# Designing a minibinder for Saprospirales glutathione peroxidase

The target is glutathione peroxidase from Saprospirales.

Target sequence: MKAIYDIEIKGIDGSRIDLHQYEGKKILIVNVASECGYTPQYTQMQELYDNYQDSLVVIGVPCDDFGGQEPGSHEEILKFCKSKYSVTFPMTEKVGIIHHTHPLFQFLSQKSLNGRLETDVTWNFHKFIIDEQGHLLAHFPSSISPLSDDIISLIATDHGG

Starting binder sequence: NEEEREEMRRELEEIFEKNIERFEEIYREAGLEKDAERIAEKMRERYEEAMEAEDPEEQIMRVDEIIKEYWQEIEKALQ

Predicted starting complex, target first:
């Protein structure tokens, strides 16, 4: 199985996000949008992050490809999530998923790259869970809350801490 | 709890109205004023029906489906 850590992606503020800093933690990656029916899930993403900060990082990845629901600039997106939902977890630059697919989502979607699962992201707020060694562990569709029993059980079952 | 449910309901309404305004603007920029008026009216009717569900997760799912359906209509109409 291949690890996610060598994939490069920028923070929404233009900084580099070095995924190697998250070795030993689970990673929840969610493609996000500001104008989606599921946008209130930012609250559950933040709560999950707050509850598990020692063992989990949450990463929000803005994308406009689904319904045109993330039209804003990076500055507008960052202001929105911080002011409306008090987000403190990392946010990346806006990326393409359907169009000009970013290497991060190539990895997450293609079994030939991640070694485990083949899936299509078809809407906003799809979730991917990465284990403590950087390997893709599971994915969940938009309708599954970040605080669902399935997600919590995966996040909470690490005995290596 | 009831406070979290009420806040989520309020947020959902705000998001839905923003989508209506955006869809209206898209039609108006294309010179399709009657379609802008029609879509806003229809979306609000569908929202009221969706919010009759008792489960907040069901409400969210139904509201998102409405937004997706009308976005697809706009894409098709402007091809």
């Amino acid at each position: 199985m291949k690890a996610i850590y060598d994939i490069e992606i920028k923070g929404i503020d233009g900084s580099r996000i070095d995924l190697h800093q998250y070795e030993g933690k689970k990673i929840l990656i969610v493609n996000v949008a500001s104008e989606c029916g599921y946008t209130p899930q930012y609250t559950q993403m933040q709560e999950l992050y707050d509850n598990y900060q020692d063992s989990l990082v949450v990463i929000g990845v803005p994308c406009d490809d689904f319904g045109g629901q993330e039209p804003g600039s990076h500055e507008e997106i960052l202001k929105f999530c911080k002011s409306k939902y008090s987000v403190t977890f990392p946010m990346t630059e806006k990326v393409g998923i359907i169009h000009h697919t970013h290497p991060l989502f190539q990895f997450l979607s293609q079994k030939s790259l991640n070694g485990r699962l083949e899936t299509d992201v078809t809407w906003n707020f799809h979730k991917f869970i990465i284990d403590e060694q950087g390997h893709l562990l599971a994915h969940f569709p938009s309708s599954i809350s970040p605080l669902s029993d399935d997600i919590i059980s995966l996040i909470a079952t690490d005995h290596g801490g | 709890n009831e406070e979290e449910r009420e806040e989520m309901r309020r947020e959902l309404e705000e998001i839905f109205e923003k989508n209506i305004e955006r869809f209206e603007e898209i039609y108006r920029e294309a010179g399709l004023e009657k379609d802008a008026e029609r879509i806003a009216e229809k979306m609000r009717e569908r929202y009221e029906e969706a919010m009759e569900a008792e489960d907040p997760e069901e409400q969210i799912m139904r509201v998102d489906e409405i937004i997706k359906e009308y976005w697809q209509e706009i894409e098709k109409a402007l091809q």

All structures and binding outcomes here are computed predictions, not laboratory measurements.

## Design 1

What does swapping the binder's Glu14 to Asp do to its predicted affinity? Nothing meaningful. This shortens a side chain in helix 1 but keeps its charge, and neither version docks convincingly. The starting binder remains the reference, the best design so far, on which each swap is made.

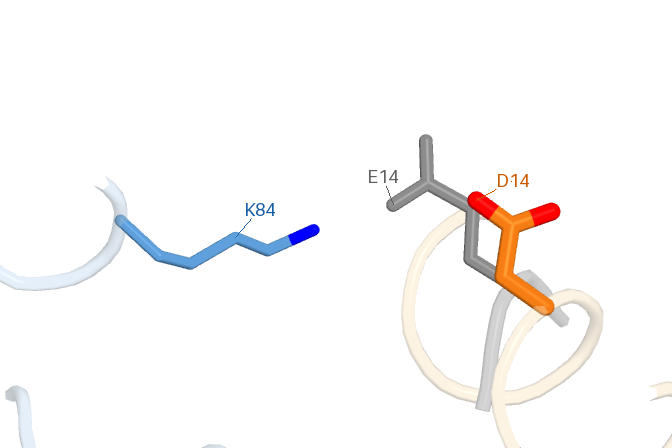
Glu14 to Asp with target Lys84, showing the old side chain in gray, the new in orange and target residues in blue. In every panel, a dashed line is a polar contact in that particular model; the text follows the consensus of the predictions, so the two can differ.

## Design 2

Weaker or stronger: the binder with Asn19 to Lys? Neither, by prediction. Helix 1 gains a positive charge, but the binder still has no reliable placement. The reference stands.

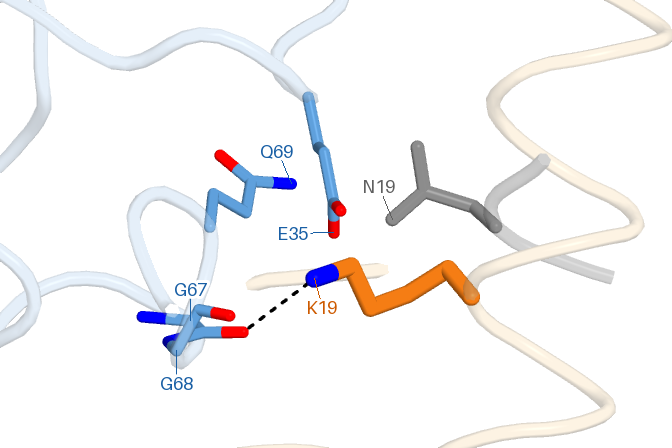
Asn19 to Lys, with target Glu35, Gly67, Gly68 and Gln69.

## Design 3

True or false: Glu25 to Arg with Glu52 to Lys weakens predicted binding. False; it barely shifts. These charge reversals in helices 1 and 2 leave docking uncertain, and neither is kept.

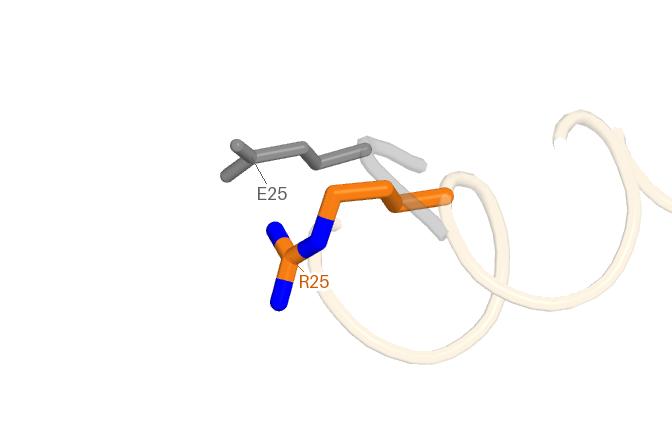
Glu25 to Arg, with no target residue near enough to draw.

## Design 4

What do Leu12 to Gln and Asp64 to Trp do to computed affinity? They lower it, and both are dropped. Helix 1 trades a hydrophobic side chain for a polar one, while helix 3 gains a bulky ring. With no dependable pose, contacts cannot explain the loss.

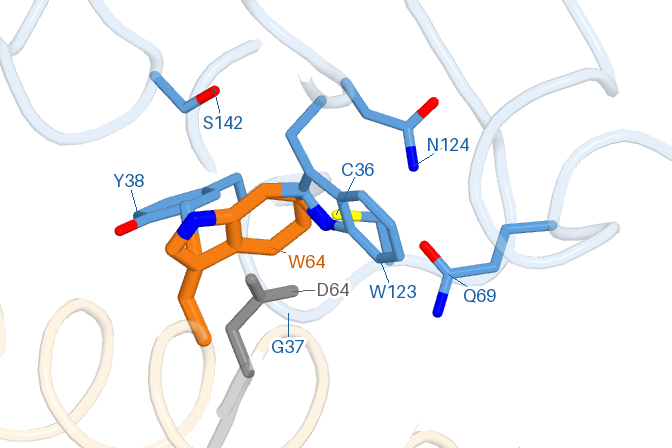
Asp64 to Trp, with target residues including Gly37, Tyr38 and Trp123.

## Design 5

Is the binder weaker or stronger with Arg22 to Trp and Trp71 to Phe? Weaker, as modelled. Helix 1 loses a charge and helix 3 gets a smaller ring, but docking is too uncertain to blame either. The reference is unchanged.

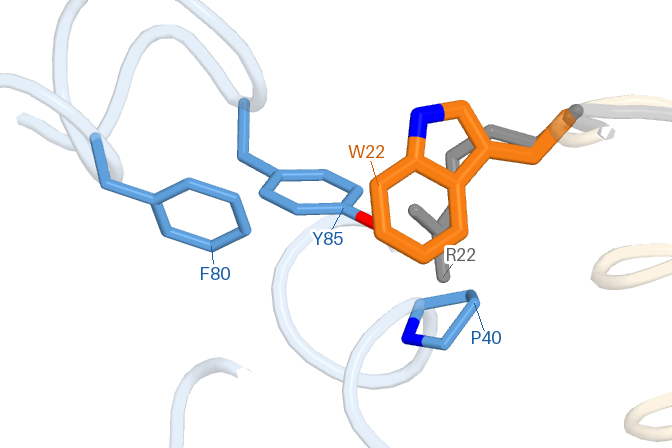
Arg22 to Trp, with the old binder laid onto the new pose beside target Pro40, Phe80 and Tyr85.

## Design 6

True or false: Ile15 to Val with Ile60 to Lys makes a weaker binder. True, according to the prediction. The pair trims a hydrophobic side chain in helix 1 and replaces one in helix 3 with a charge. No trustworthy pose shows which matters, and both are discarded.

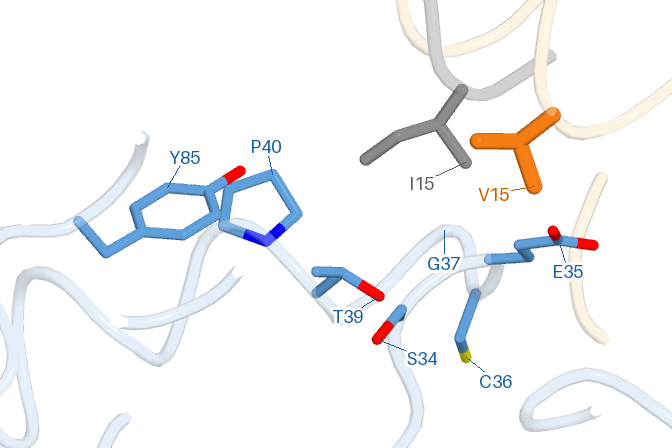
Ile15 to Val, with target residues including Glu35, Cys36 and Pro40.

## Design 7

What do Glu11 to Phe and Lys42 to Glu do to predicted affinity? They raise it greatly, and this design becomes the reference.

The binder now settles into a credible pose. Phe11, in helix 1, rests against the target's helical residues Thr39 and Pro40, while Glu42, in helix 2, makes no lasting contact. A phenyl ring can cover proline's nonpolar face without burying a charge as glutamate would. That makes Phe11 the likelier cause, though this pair does not separate the swaps.

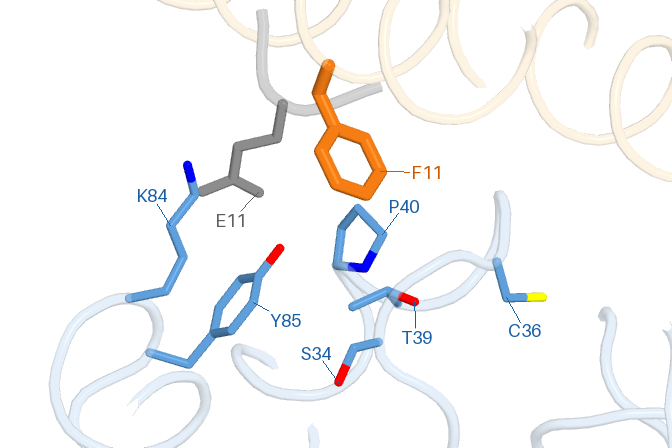
Glu11 to Phe, with target residues including Thr39, Pro40 and Tyr85.

## Design 8

Weaker or stronger: the binder with Asp64 to Met? Much weaker, by prediction, so the reference stays.

Asp64, in helix 3, lies against target Tyr38 and Trp123 and hydrogen bonds to the latter. Met64 meets target Gly37 and Tyr38 instead. Elsewhere, the binder's Phe11 leaves Thr39, its Ile60 leaves Gly37, and its Asn19 loses a hydrogen bond to the Glu35 backbone. New links from binder Ile15 to Cys36 and Trp71 to the Asp65 backbone apparently fail to compensate. Methionine may be too long here, shifting the whole binder.

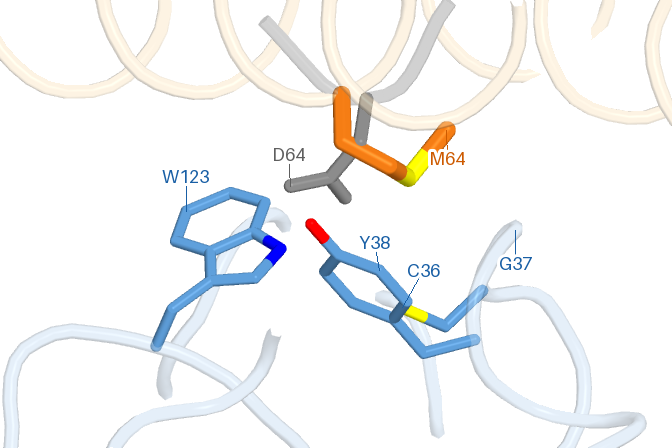
Asp64 to Met, with target Cys36, Gly37, Tyr38 and Trp123.

## Design 9

True or false: Phe11 to Ile with Ile60 to Val weakens modelled binding. True, and by a lot; neither is kept.

Ile11 touches target Lys84 instead of Thr39 and Pro40. In helix 3, the shorter Val60 holds target Tyr38 but loses Gly37. The binder's Lys18 and Asn19 also part from Glu35 and Gln69, while its Ile15 and Trp71 pick up Cys36 and Gly68. Either smaller side chain could be unsettling the fit.

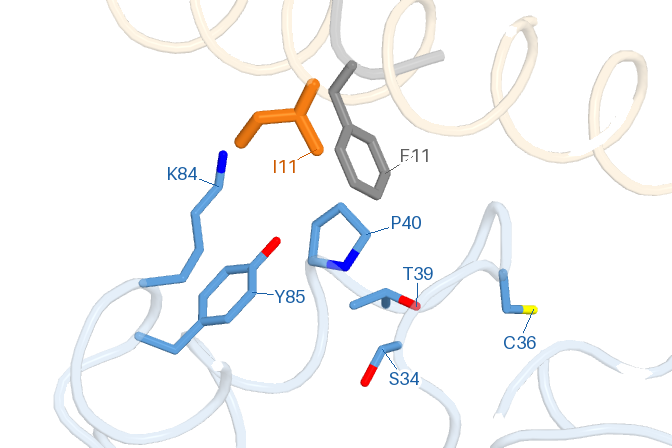
Phe11 to Ile, with target residues including Thr39, Pro40 and Lys84.

## Design 10

What does Phe11 to Gln do to expected affinity? It lowers it sharply, and Phe11 stays.

Gln11 lies against target Tyr85, abandoning Thr39 and Pro40. The binder's Ile15 takes up Pro40, its Glu14 forms a salt bridge with Lys84, and its Asp64 hydrogen bonds to the Gly37 backbone. However, binder Asn19 and Ile60 slip off Gln69 and Gly37. This lone swap shows that Phe11 matters, and suggests that extra polar contacts cannot replace its ring.

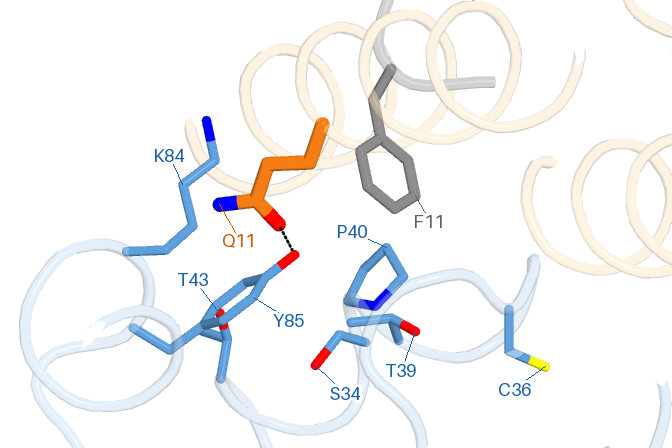
Phe11 to Gln, with target residues including Thr39, Pro40, Lys84 and Tyr85.

## Design 11

Is the binder weaker or stronger with Asp64 to Val? Far stronger, as computed, and this is the new reference.

Val64 gives up aspartate's contact and hydrogen bond with target Trp123 and nestles against Gly37 and Tyr38, so that bond is dispensable. Methionine reaches the same target residues yet fares badly, which points to size and shape. Compact, nonpolar valine probably fits against the glycine without displacing its neighbours, and avoids the cost of stripping water from a charge.

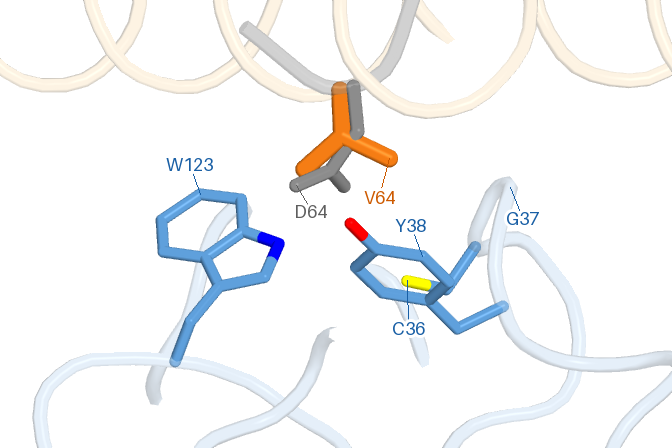
Asp64 to Val, with target Cys36, Gly37, Tyr38 and Trp123.

## Design 12

True or false: Ile39 to Thr with Met61 to Val weakens predicted binding. False; it hardly moves. The binder's position 39, in helix 2, has no persistent target contact with either residue. Position 61, in helix 3, only grazes target Tyr38 before and after. The reference holds.

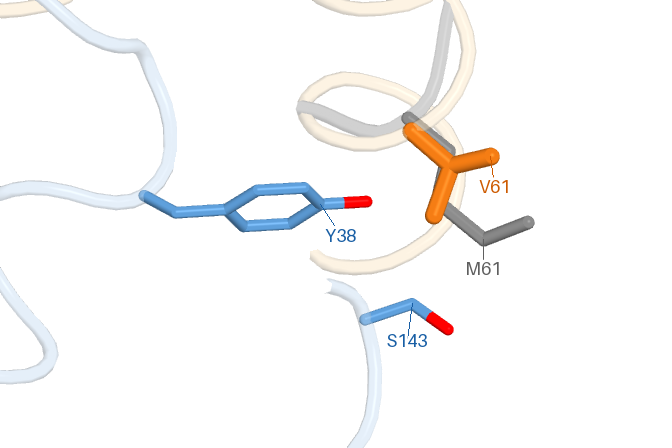
Met61 to Val, with target Tyr38 and Ser143.

## Design 13

What do Glu4 to Arg and Ile74 to Val do to modelled affinity? Nothing meaningful. These positions, early in helix 1 and late in helix 3, do not engage the target steadily in either form. Neither swap is carried forward.

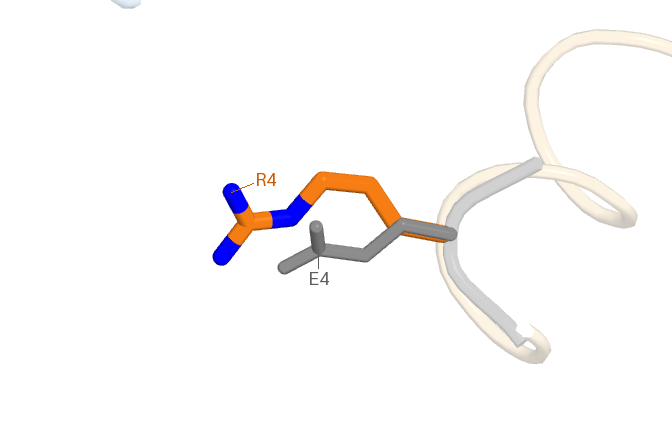
Glu4 to Arg, with no target residue in drawing range.

## Design 14

Weaker or stronger: the binder with Lys68 to Leu and Trp71 to Tyr? Far weaker, by prediction, and both are rejected.

In the reference, both helix 3 residues lean on target Trp123, and Trp71 also covers Gly67. After the swaps, the binder no longer docks reliably. Lysine's long chain and tryptophan's broad ring may suit these target loops better than their smaller replacements, but the loss cannot be assigned to either alone.

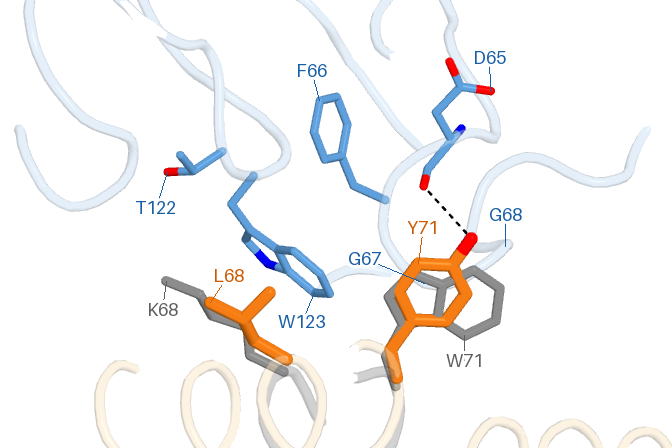
Trp71 to Tyr and Lys68 to Leu, with target residues including Gly67 and Trp123.

## Design 15

True or false: Met61 to Val alone makes a weaker binder. False; computed binding holds steady. Both side chains merely brush target Tyr38, so this position seems to sit at the interface's rim. The reference keeps Met61.

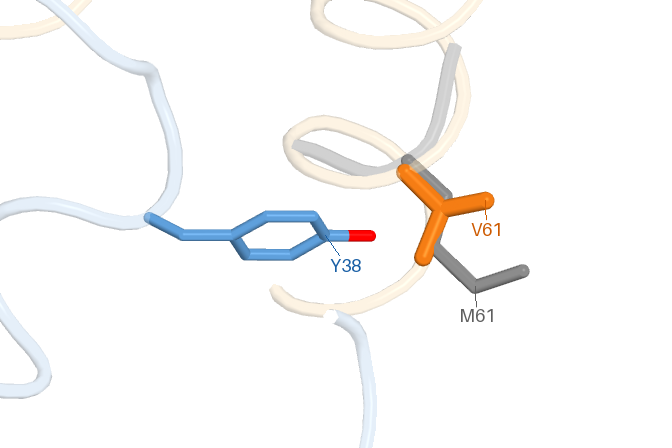
Met61 to Val, with target Tyr38.

## Design 16

What does Phe11 to Val do to predicted affinity? It lowers it steeply, so the reference is retained.

Val11 loses target Thr39 and Pro40 and only skims Lys84 and Tyr85. The binder's Ile60 leaves Gly37, although its Ile15 gains Cys36 and its Arg22 hydrogen bonds to the Gly67 backbone. Being hydrophobic is apparently not enough: valine, like isoleucine and glutamine, lacks the broad ring that seems to seat helix 1.

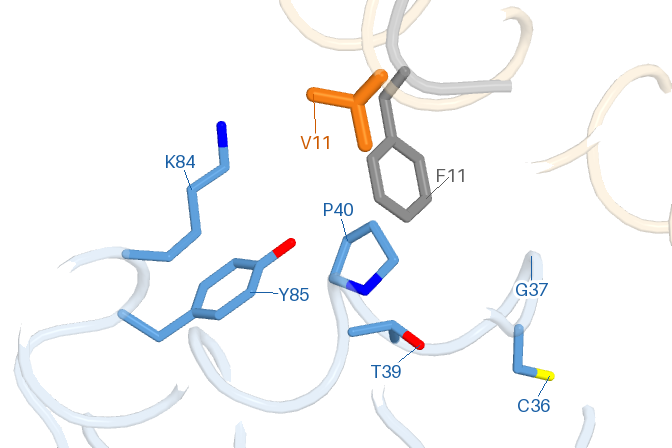
Phe11 to Val, with target residues including Thr39, Pro40, Lys84 and Tyr85.

## Design 17

Is the binder weaker or stronger with Met8 to Leu and Ile15 to Ala? Neither, as modelled, and the reference stands.

In helix 1, Leu8 keeps methionine's contact with target Pro40, and Ala15 still touches target Glu35. The binder's Leu12 also reaches Gly37, perhaps making up for the lost bulk.

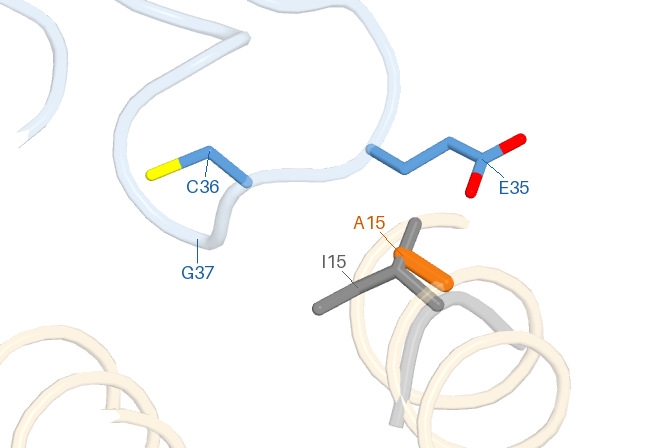
Ile15 to Ala, with target Glu35, Cys36 and Gly37.

## What the target wants from a binder

The best binder overall is design 11, carrying Glu11 to Phe, Lys42 to Glu and Asp64 to Val. It has a confidently modelled interface and far stronger predicted binding than the start.

Final sequence: NEEEREEMRRFLEEIFEKNIERFEEIYREAGLEKDAERIAEEMRERYEEAMEAEDPEEQIMRVVEIIKEYWQEIEKALQ

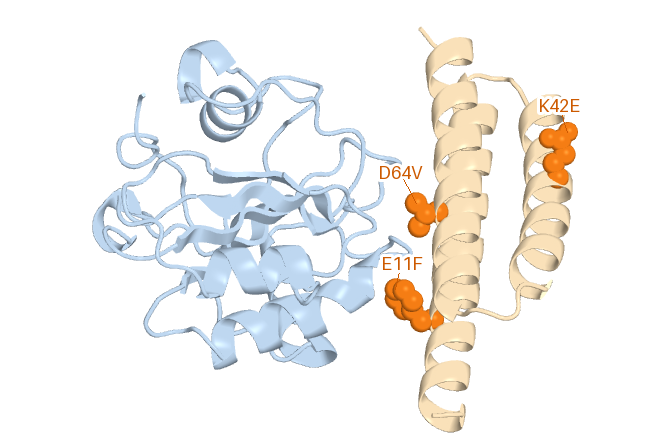
The final complex, with the target pale blue, the binder pale orange and side chains that differ from the start as orange spheres.

On helix 1, the predictions favor an aromatic ring at position 11 over target Thr39 and Pro40, with a nonpolar neighbour at position 8 also on Pro40. They disfavor small aliphatic or polar replacements for Phe11. Position 15, against target Glu35, appears to tolerate less bulk.

Further along, binder Asn19 hydrogen bonds to the Glu35 backbone and Gln69, while binder Arg22 forms a salt bridge with Glu35 and a hydrogen bond to the Gly68 backbone. These contacts suggest keeping a polar and a positive side chain there, though neither is varied once the binder docks reliably.

On helix 3, the predictions favor compact valine at position 64, joining Ile60 against target Gly37 and Tyr38. Long methionine and charged aspartate both do worse there. The binder's Ile67, Lys68 and Trp71 gather on target Trp123, and shrinking the last two together is best avoided. The swaps tried at binder positions 4, 39, 61 and 74, at or beyond the rim, offer no predicted gain.